# Mutating a minibinder against a RuvB-like helicase

The target, a RuvB-like helicase from green plants: MVQILAIRAQVEGITVDEESLAQLGSIGERTSLRHAVQLLTPASLMAQTNGRDAITRGDLDEIDGLFHDAKSSARLLAAQADKYIS

The starting binder: SMSPAEREQLENHLAIANIFIWYLEKRGGELSPRQRRKNARIAMRFLRKARRVIRRAAAAAANQ

This is the structural model for those sequences.
Amino acid sequence: MVQILAIRAQVEGITVDEESLAQLGSIGERTSLRHAVQLLTPASLMAQTNGRDAITRGDLDEIDGLFHDAKSSARLLAAQADKYIS
Amino acid sequence: SMSPAEREQLENHLAIANIFIWYLEKRGGELSPRQRRKNARIAMRFLRKARRVIRRAAAAAANQ
């Protein structure tokens, strides 16, 4: 799992230190590879707001803690938008 | 209505926007004005991406 996550980060140009990559792998083992991959973009963006180009464990902790509720709300909003278009 | 791919794209953009909105709410008092602006800019970027998906889907529906 960690190897797949490392390749995905490289493809997207995201720098992840070894500790953060291990943490992301642990998250994926607990949940899924898809979930772990989904955290990469927002974690990278959070690192950038703090003046860093590499994701840290702190970035992943913050994003992981927000992700479940953010995704649930996004699903509801997307369903409402689709209903409005129809 | 939206295709499954369009729906997923919209969800992803909104999820990222929500993350940064809620991070500002949760931690905004701990951030400098510059950091708050950077986080707000990311949230707005993804809200604009979400709006583009909606507008594109609405235009396609109107042409059918």

All structures and binding outcomes described here were predicted by computation, not measured.

## Trial 1: tyrosine in place of both Asn12 and Phe20

The two tyrosines sharply decreased predicted affinity relative to the starting binder, the first template. On the binder's first helix, Phe20 had rested against the target's Pro42, Leu45 and Met46, while Asn12 only grazed the target. The variant could not be placed reliably. A hydroxyl may suit that nonpolar patch poorly, although neither mutation was tested alone.

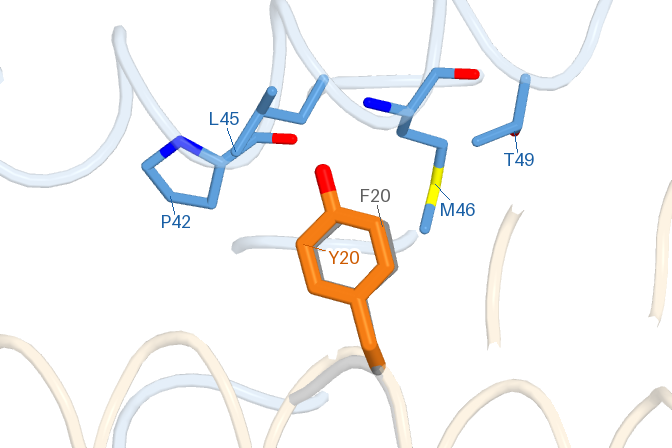
Tyrosine (orange) in place of Phe20 (gray), overlaid on the template's pose beside target Pro42, Leu45 and Met46 (blue). Dashes in these pictures mark polar contacts in a single prediction; the description keeps to bonds found in a majority of the models.

## Trial 2: alanine in place of Asn12, arginine in place of Tyr23

Predicted affinity decreased with this pair. Like the tyrosine, Arg23 lay against target Met46 and Glu62, and it added a salt bridge to Glu62 and hydrogen bonds to target Thr49 and Asn50. However, binder Lys26 lost its own bridge to Glu62, suggesting competition for one carboxylate. Binder Ala15 and Phe20 also lost packing, and Ala12 made no lasting contact.

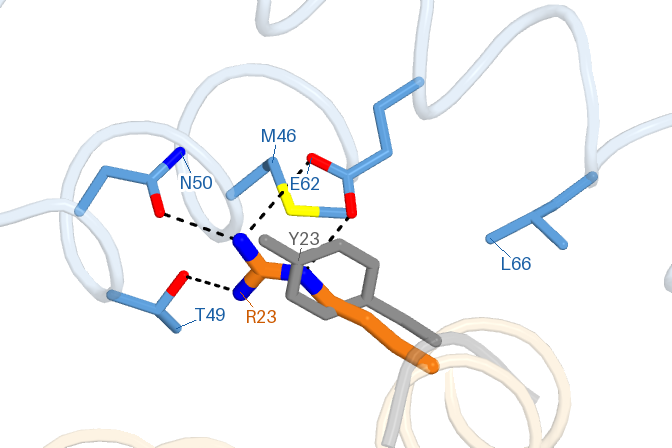
Arginine in place of Tyr23, with target Met46, Thr49, Asn50 and Glu62.

## Trial 3: isoleucine in place of both Glu8 and Tyr23

A large decrease in predicted affinity followed. Ile8 could not reproduce the glutamate's salt bridge to target Arg34. Ile23 touched target Met46 and Leu66 but left Glu62, which also lost its bridge to binder Lys26. Losing charge pairs at both ends of the first helix plausibly explained the cost.

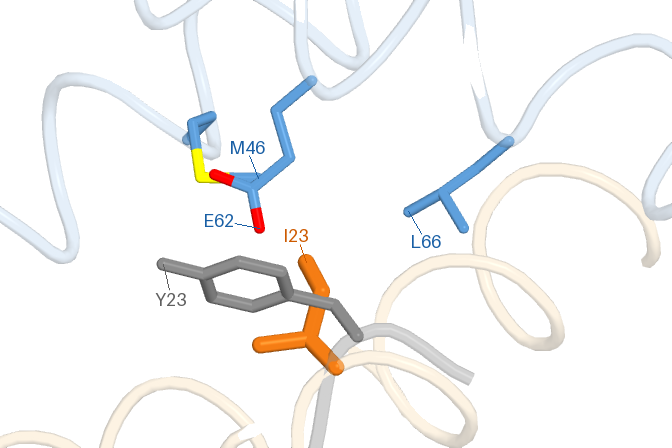
Isoleucine in place of Tyr23, with target Met46, Glu62 and Leu66.

## Trial 4: asparagine in place of Arg7, methionine in place of Asn18

These mutations decreased predicted affinity. Arg7 had lain against target Ala78 and Ala79 and paired with Asp82, whereas Asn7 merely brushed Ala78. Met18 traded a hydrogen bond to the backbone of target Ala70 for wider packing that reached Ser73, Ala74 and Leu77. That added surface apparently did not offset the losses.

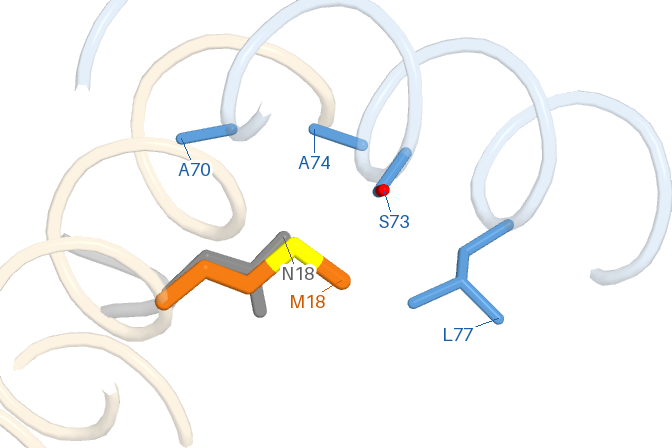
Methionine in place of Asn18, with target Ala70, Ser73, Ala74 and Leu77.

## Trial 5: valine in place of Glu8, leucine in place of Ile42

Here predicted affinity decreased steeply. On the binder's second helix, Leu42 preserved the contact with target Leu45. Val8, however, had no stable partner, and binder Met2 slipped off target Ala81. As in trial 3, the missing salt bridge to target Arg34 was a likely contributor.

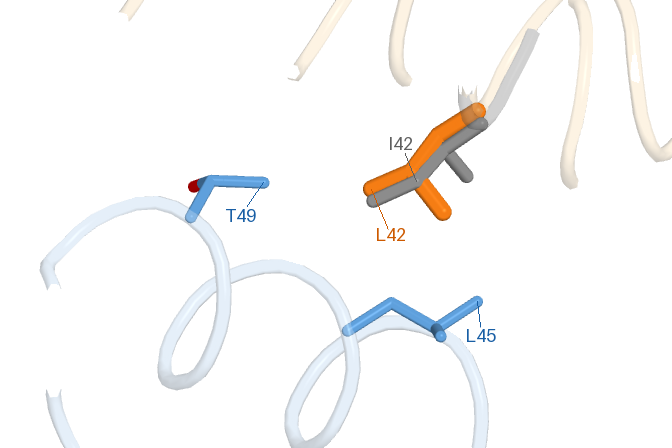
Leucine in place of Ile42, with target Leu45 and Thr49.

## Trial 6: isoleucine in place of Met2, histidine in place of Lys26

The pair greatly decreased predicted affinity. In the binder's opening loop, Ile2 retained methionine's contacts with target Asp82 and Ile85 but no longer reached Ala81. His26, shorter than lysine and usually neutral, gave up the salt bridge to target Glu62. Either loss could have mattered.

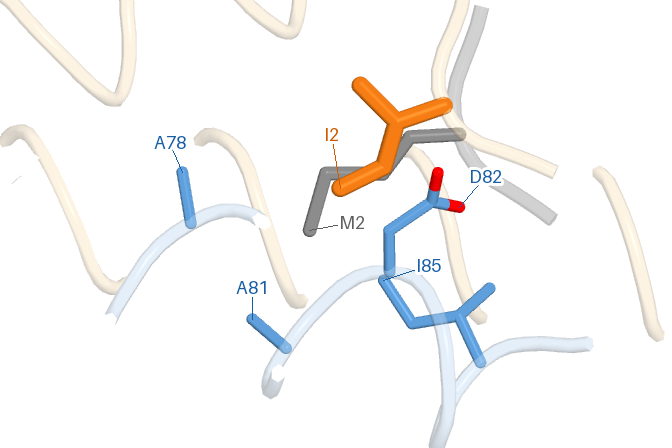
Isoleucine in place of Met2, with target Ala81, Asp82 and Ile85.

## Trial 7: valine in place of Leu14, leucine in place of Asn18

Predicted affinity increased, and both mutations entered the template. Val14 stayed on target Ala74 but let go of Leu77. Leu18 lost asparagine's hydrogen bond and lay against target Ala70 and Ser73, while binder Ala15 also gained contact with Ala70. Nonpolar side chains may fit this alanine-rich stretch well, though the two contributions could not be separated.

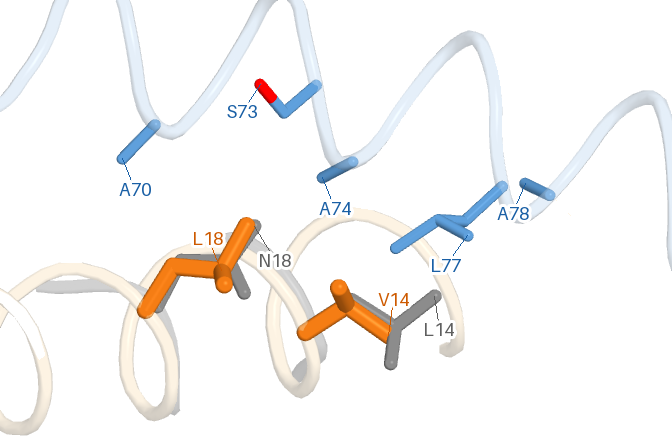
Leucine in place of Asn18 and valine in place of Leu14, with target Ala70, Ser73, Ala74 and Leu77.

## Trial 8: lysine in place of Tyr23, phenylalanine in place of Ala61

Against the new template, predicted affinity decreased sharply. Lys23 made polar contacts with target Thr49, Asn50 and Glu62, but binder Gln35 lost its hydrogen bond to Asn50, and Phe20 left target Pro42. Near the binder's end, Phe61 covered target Ile85 and Ser86, where alanine had hardly reached. The new contacts may have been worth less than those displaced.

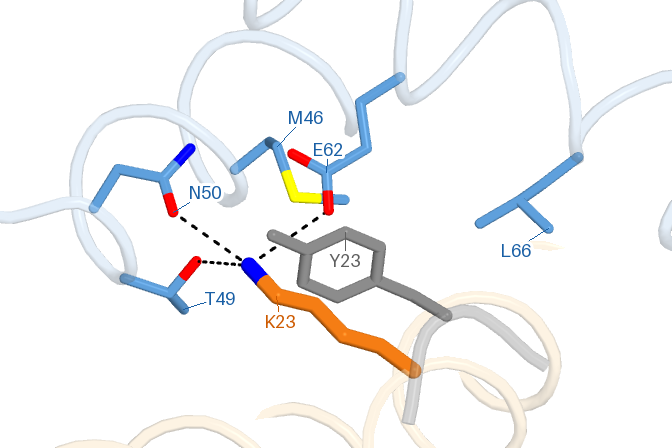
Lysine in place of Tyr23, with target Met46, Thr49, Asn50 and Glu62.

## Trial 9: glycine in place of Ala15, valine in place of Phe20

The result was a large decrease in predicted affinity, with no dependable model of the complex. Ala15 had met target Ala70 and Lys71, and Phe20 had spanned target Pro42, Leu45 and Met46. Both mutations removed nonpolar surface, and flexible glycine may also have loosened the helix.

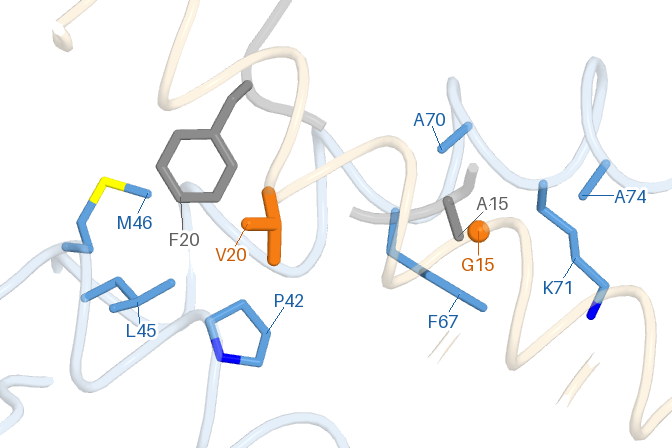
Glycine in place of Ala15 and valine in place of Phe20, with target Pro42, Leu45, Met46, Ala70 and Lys71.

## Trial 10: glutamine in place of Glu11, leucine in place of Asn39

Together these decreased predicted affinity. Gln11 kept the contact with target Arg75 and added Ala74 and Ala78, while Leu39 remained on target Thr49. The contacts did not explain the result, though removing a negative charge beside an arginine may have been unfavorable.

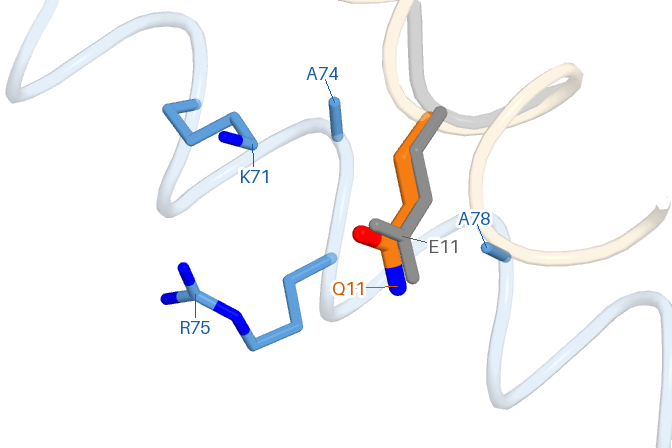
Glutamine in place of Glu11, with target Ala74, Arg75 and Ala78.

## Trial 11: tyrosine in place of Arg7, proline in place of Ala15

Predicted affinity decreased greatly, and the binder's placement became uncertain. Proline cannot donate a backbone hydrogen bond, so it may have distorted the first helix where Ala15 had faced target Ala70 and Lys71. A bulky ring near target Ala78 could also have contributed.

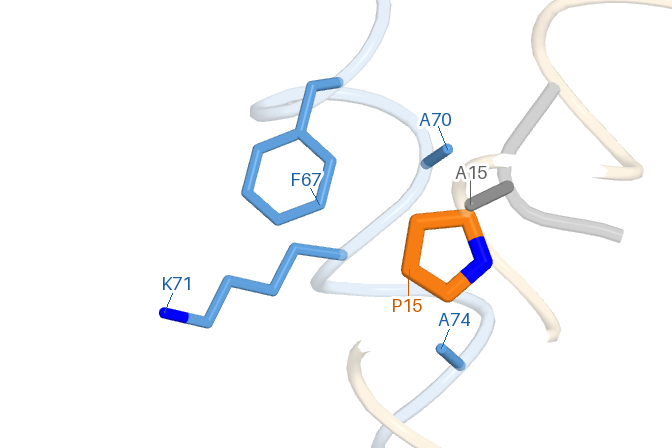
Proline in place of Ala15, with target Phe67, Ala70, Lys71 and Ala74.

## Trial 12: proline in place of Phe20, serine in place of Ile54

This combination brought a steep decrease in predicted affinity and no trustworthy binding arrangement. Pro20 removed the ring from the patch around target Leu45 and probably disturbed the first helix. On the second, a small polar serine replaced the isoleucine that had touched target Ala81.

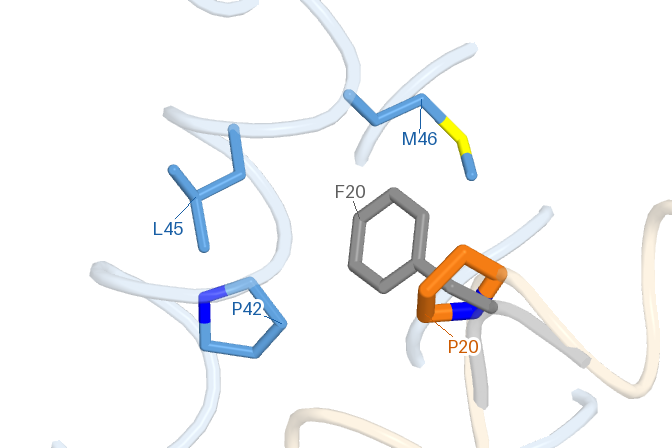
Proline in place of Phe20, overlaid on the template's pose beside target Pro42, Leu45 and Met46.

## Trial 13: leucine in place of Arg7, threonine in place of Ala15

The two mutations increased predicted affinity and were carried forward in the template. Leu7 gave up the salt bridge to target Asp82 but rested against that residue and Ala78. Thr15 kept alanine's partners and also reached target Phe67. Nearby, binder Glu11 gained a salt bridge to target Arg75, and binder Ile16 met target Thr41. The benefit may therefore have come from a closer fit along the helix.

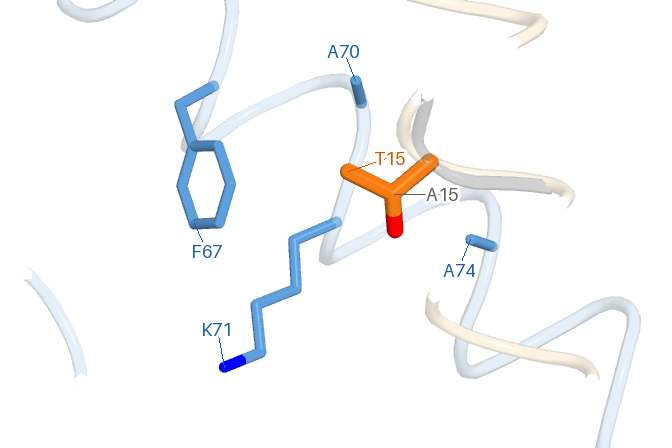
Threonine in place of Ala15, with target Phe67, Ala70 and Lys71.

## Trial 14: glycine in place of Ser1, arginine in place of Tyr23

Relative to the updated template, predicted affinity decreased. Gly1 formed a backbone hydrogen bond with target Ile85. Arg23 behaved as in trial 2, bonding to target Thr49, Asn50 and Glu62 while binder Lys26 lost Glu62 and binder Phe20 lost target Pro42. The repetition suggested that tyrosine better accommodated its neighbors.

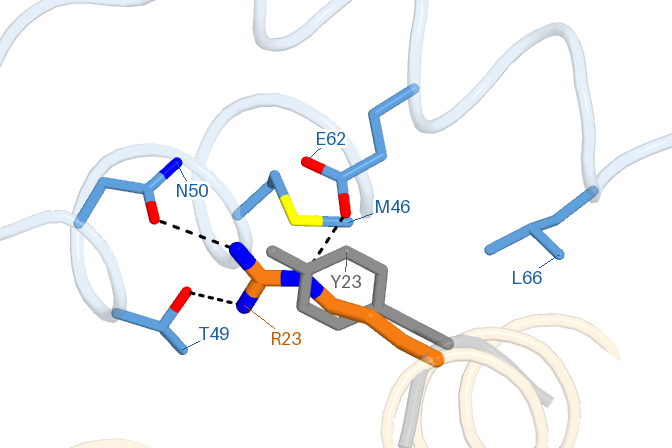
Arginine in place of Tyr23, with target Met46, Thr49, Asn50, Glu62 and Leu66.

## Trial 15: alanine in place of Leu18, methionine in place of Phe20

There was a large decrease in predicted affinity. Ala18 held target Ala70 but lost Ser73, and Met20 retained only target Leu45. Binder Trp22 also came away from target Asp69 and Ala70. Both new side chains were nonpolar, so size and shape probably mattered too.

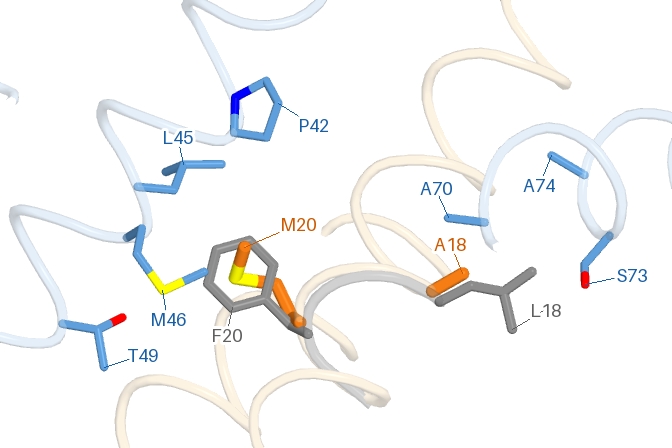
Methionine in place of Phe20 and alanine in place of Leu18, with target Pro42, Leu45, Met46, Ala70 and Ser73.

## Trial 16: glycine in place of Ser1, serine in place of Asn39

Predicted affinity was essentially unchanged, and the template stood. Gly1 again bonded to the backbone of target Ile85, a residue Ser1 had only skimmed. Ser39 largely withdrew from target Thr49, and binder Phe20 lost target Pro42. These effects were presumably small or offsetting.

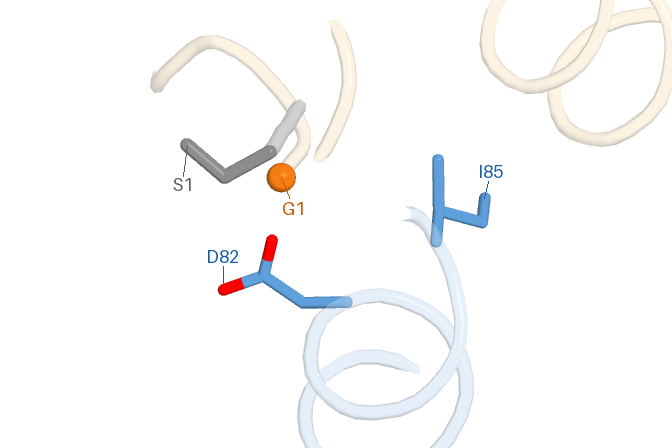
Glycine in place of Ser1, with target Asp82 and Ile85.

## Trial 17: tyrosine in place of Arg27, serine in place of Asn39

This pairing sharply decreased predicted affinity. Tyr27 replaced a salt bridge to target Glu62 with a hydrogen bond and packing, while binder Ile16 and Ile19 lost target Thr41 and Ile63, respectively. Because Ser39 had been tolerated in trial 16, the lost positive charge was the likelier cause.

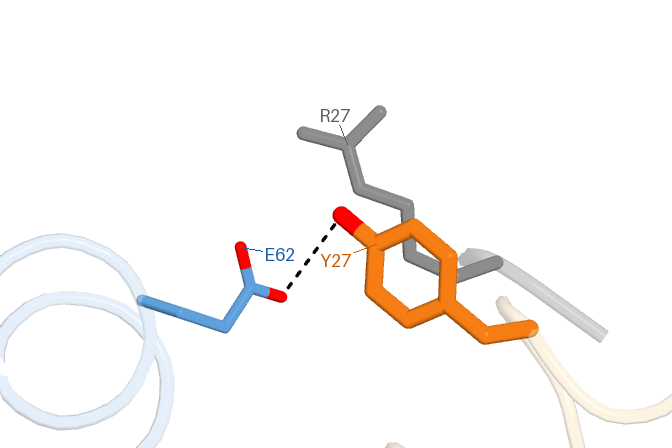
Tyrosine in place of Arg27, with target Glu62.

## Trial 18: leucine in place of Val14, serine in place of Asn39

With these mutations predicted affinity held about level, and neither was kept. Leu14 sat on target Ala74 as valine had, and Ser39 again scarcely reached target Thr49. This hinted, without proving it, that the gain in trial 7 owed more to binder Leu18 than to Val14.

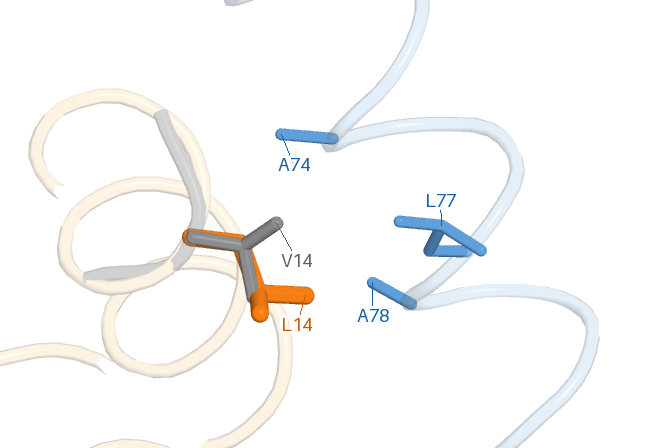
Leucine in place of Val14, with target Ala74, Leu77 and Ala78.

## Trial 19: methionine in place of Leu7, phenylalanine in place of Asn39

A decrease in predicted affinity resulted. Met7 kept leucine's contacts with target Ala78 and Asp82, and Phe39 added target Met46 to the existing contact with Thr49. These contacts offered no clear explanation.

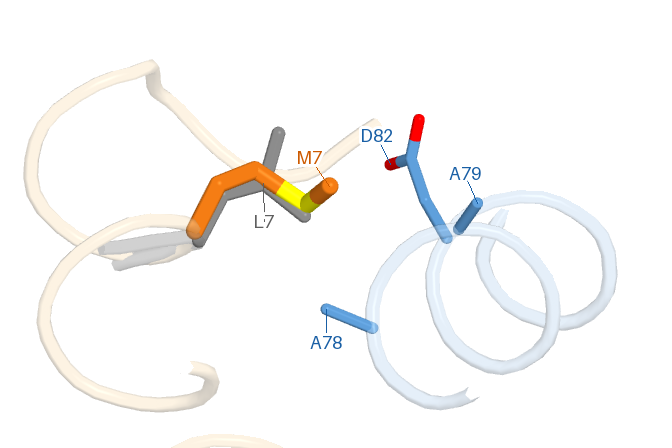
Methionine in place of Leu7, with target Ala78, Ala79 and Asp82.

## The final design

The best design overall came from trial 13: SMSPAELEQLENHVTIALIFIWYLEKRGGELSPRQRRKNARIAMRFLRKARRVIRRAAAAAANQ

It carried leucine in place of Arg7, valine in place of Leu14, threonine in place of Ala15 and leucine in place of Asn18. Its predicted affinity exceeded the starting binder's, and its interface was modelled with confidence.

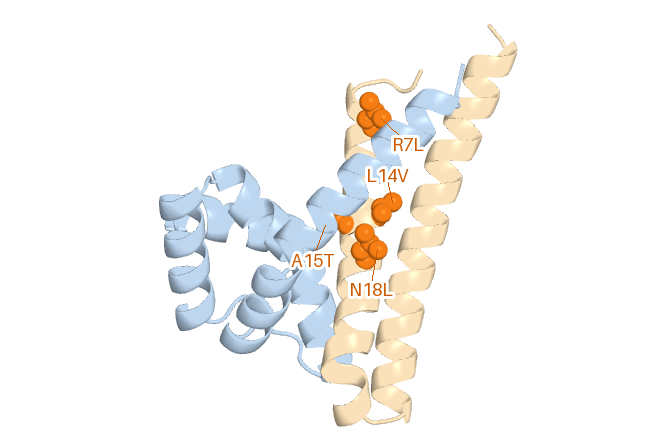
The final complex, with the target pale blue, the binder pale orange and the mutated side chains as orange spheres.

## What this target wants from a binder

The predictions favored an intact first helix with a largely nonpolar face. Binder Phe20 covered target Pro42, Leu45 and Met46, and binder Tyr23 lay across target Met46, Glu62 and Leu66. Along the target's alanine-rich helix, the favored binder residues were leucine at 7 and 18, threonine at 15, and valine or leucine at 14. Binder Met2, Ile19, Trp22, Ile42 and Phe46 supplied further packing, though their individual importance was not established.

Charge pairs flanked this face. The predictions favored glutamates at binder positions 8 and 11, opposite target Arg34 and Arg75, and positive side chains at 26 and 27, opposite target Glu62.

Since mutations came in pairs, the warnings remain inferences. The predictions argued against removing those charges, replacing binder Phe20 or Tyr23, putting proline or glycine in the first helix, or placing a large nonpolar residue at binder position 39. Extra contacts alone did not ensure higher predicted affinity, especially when they displaced existing ones.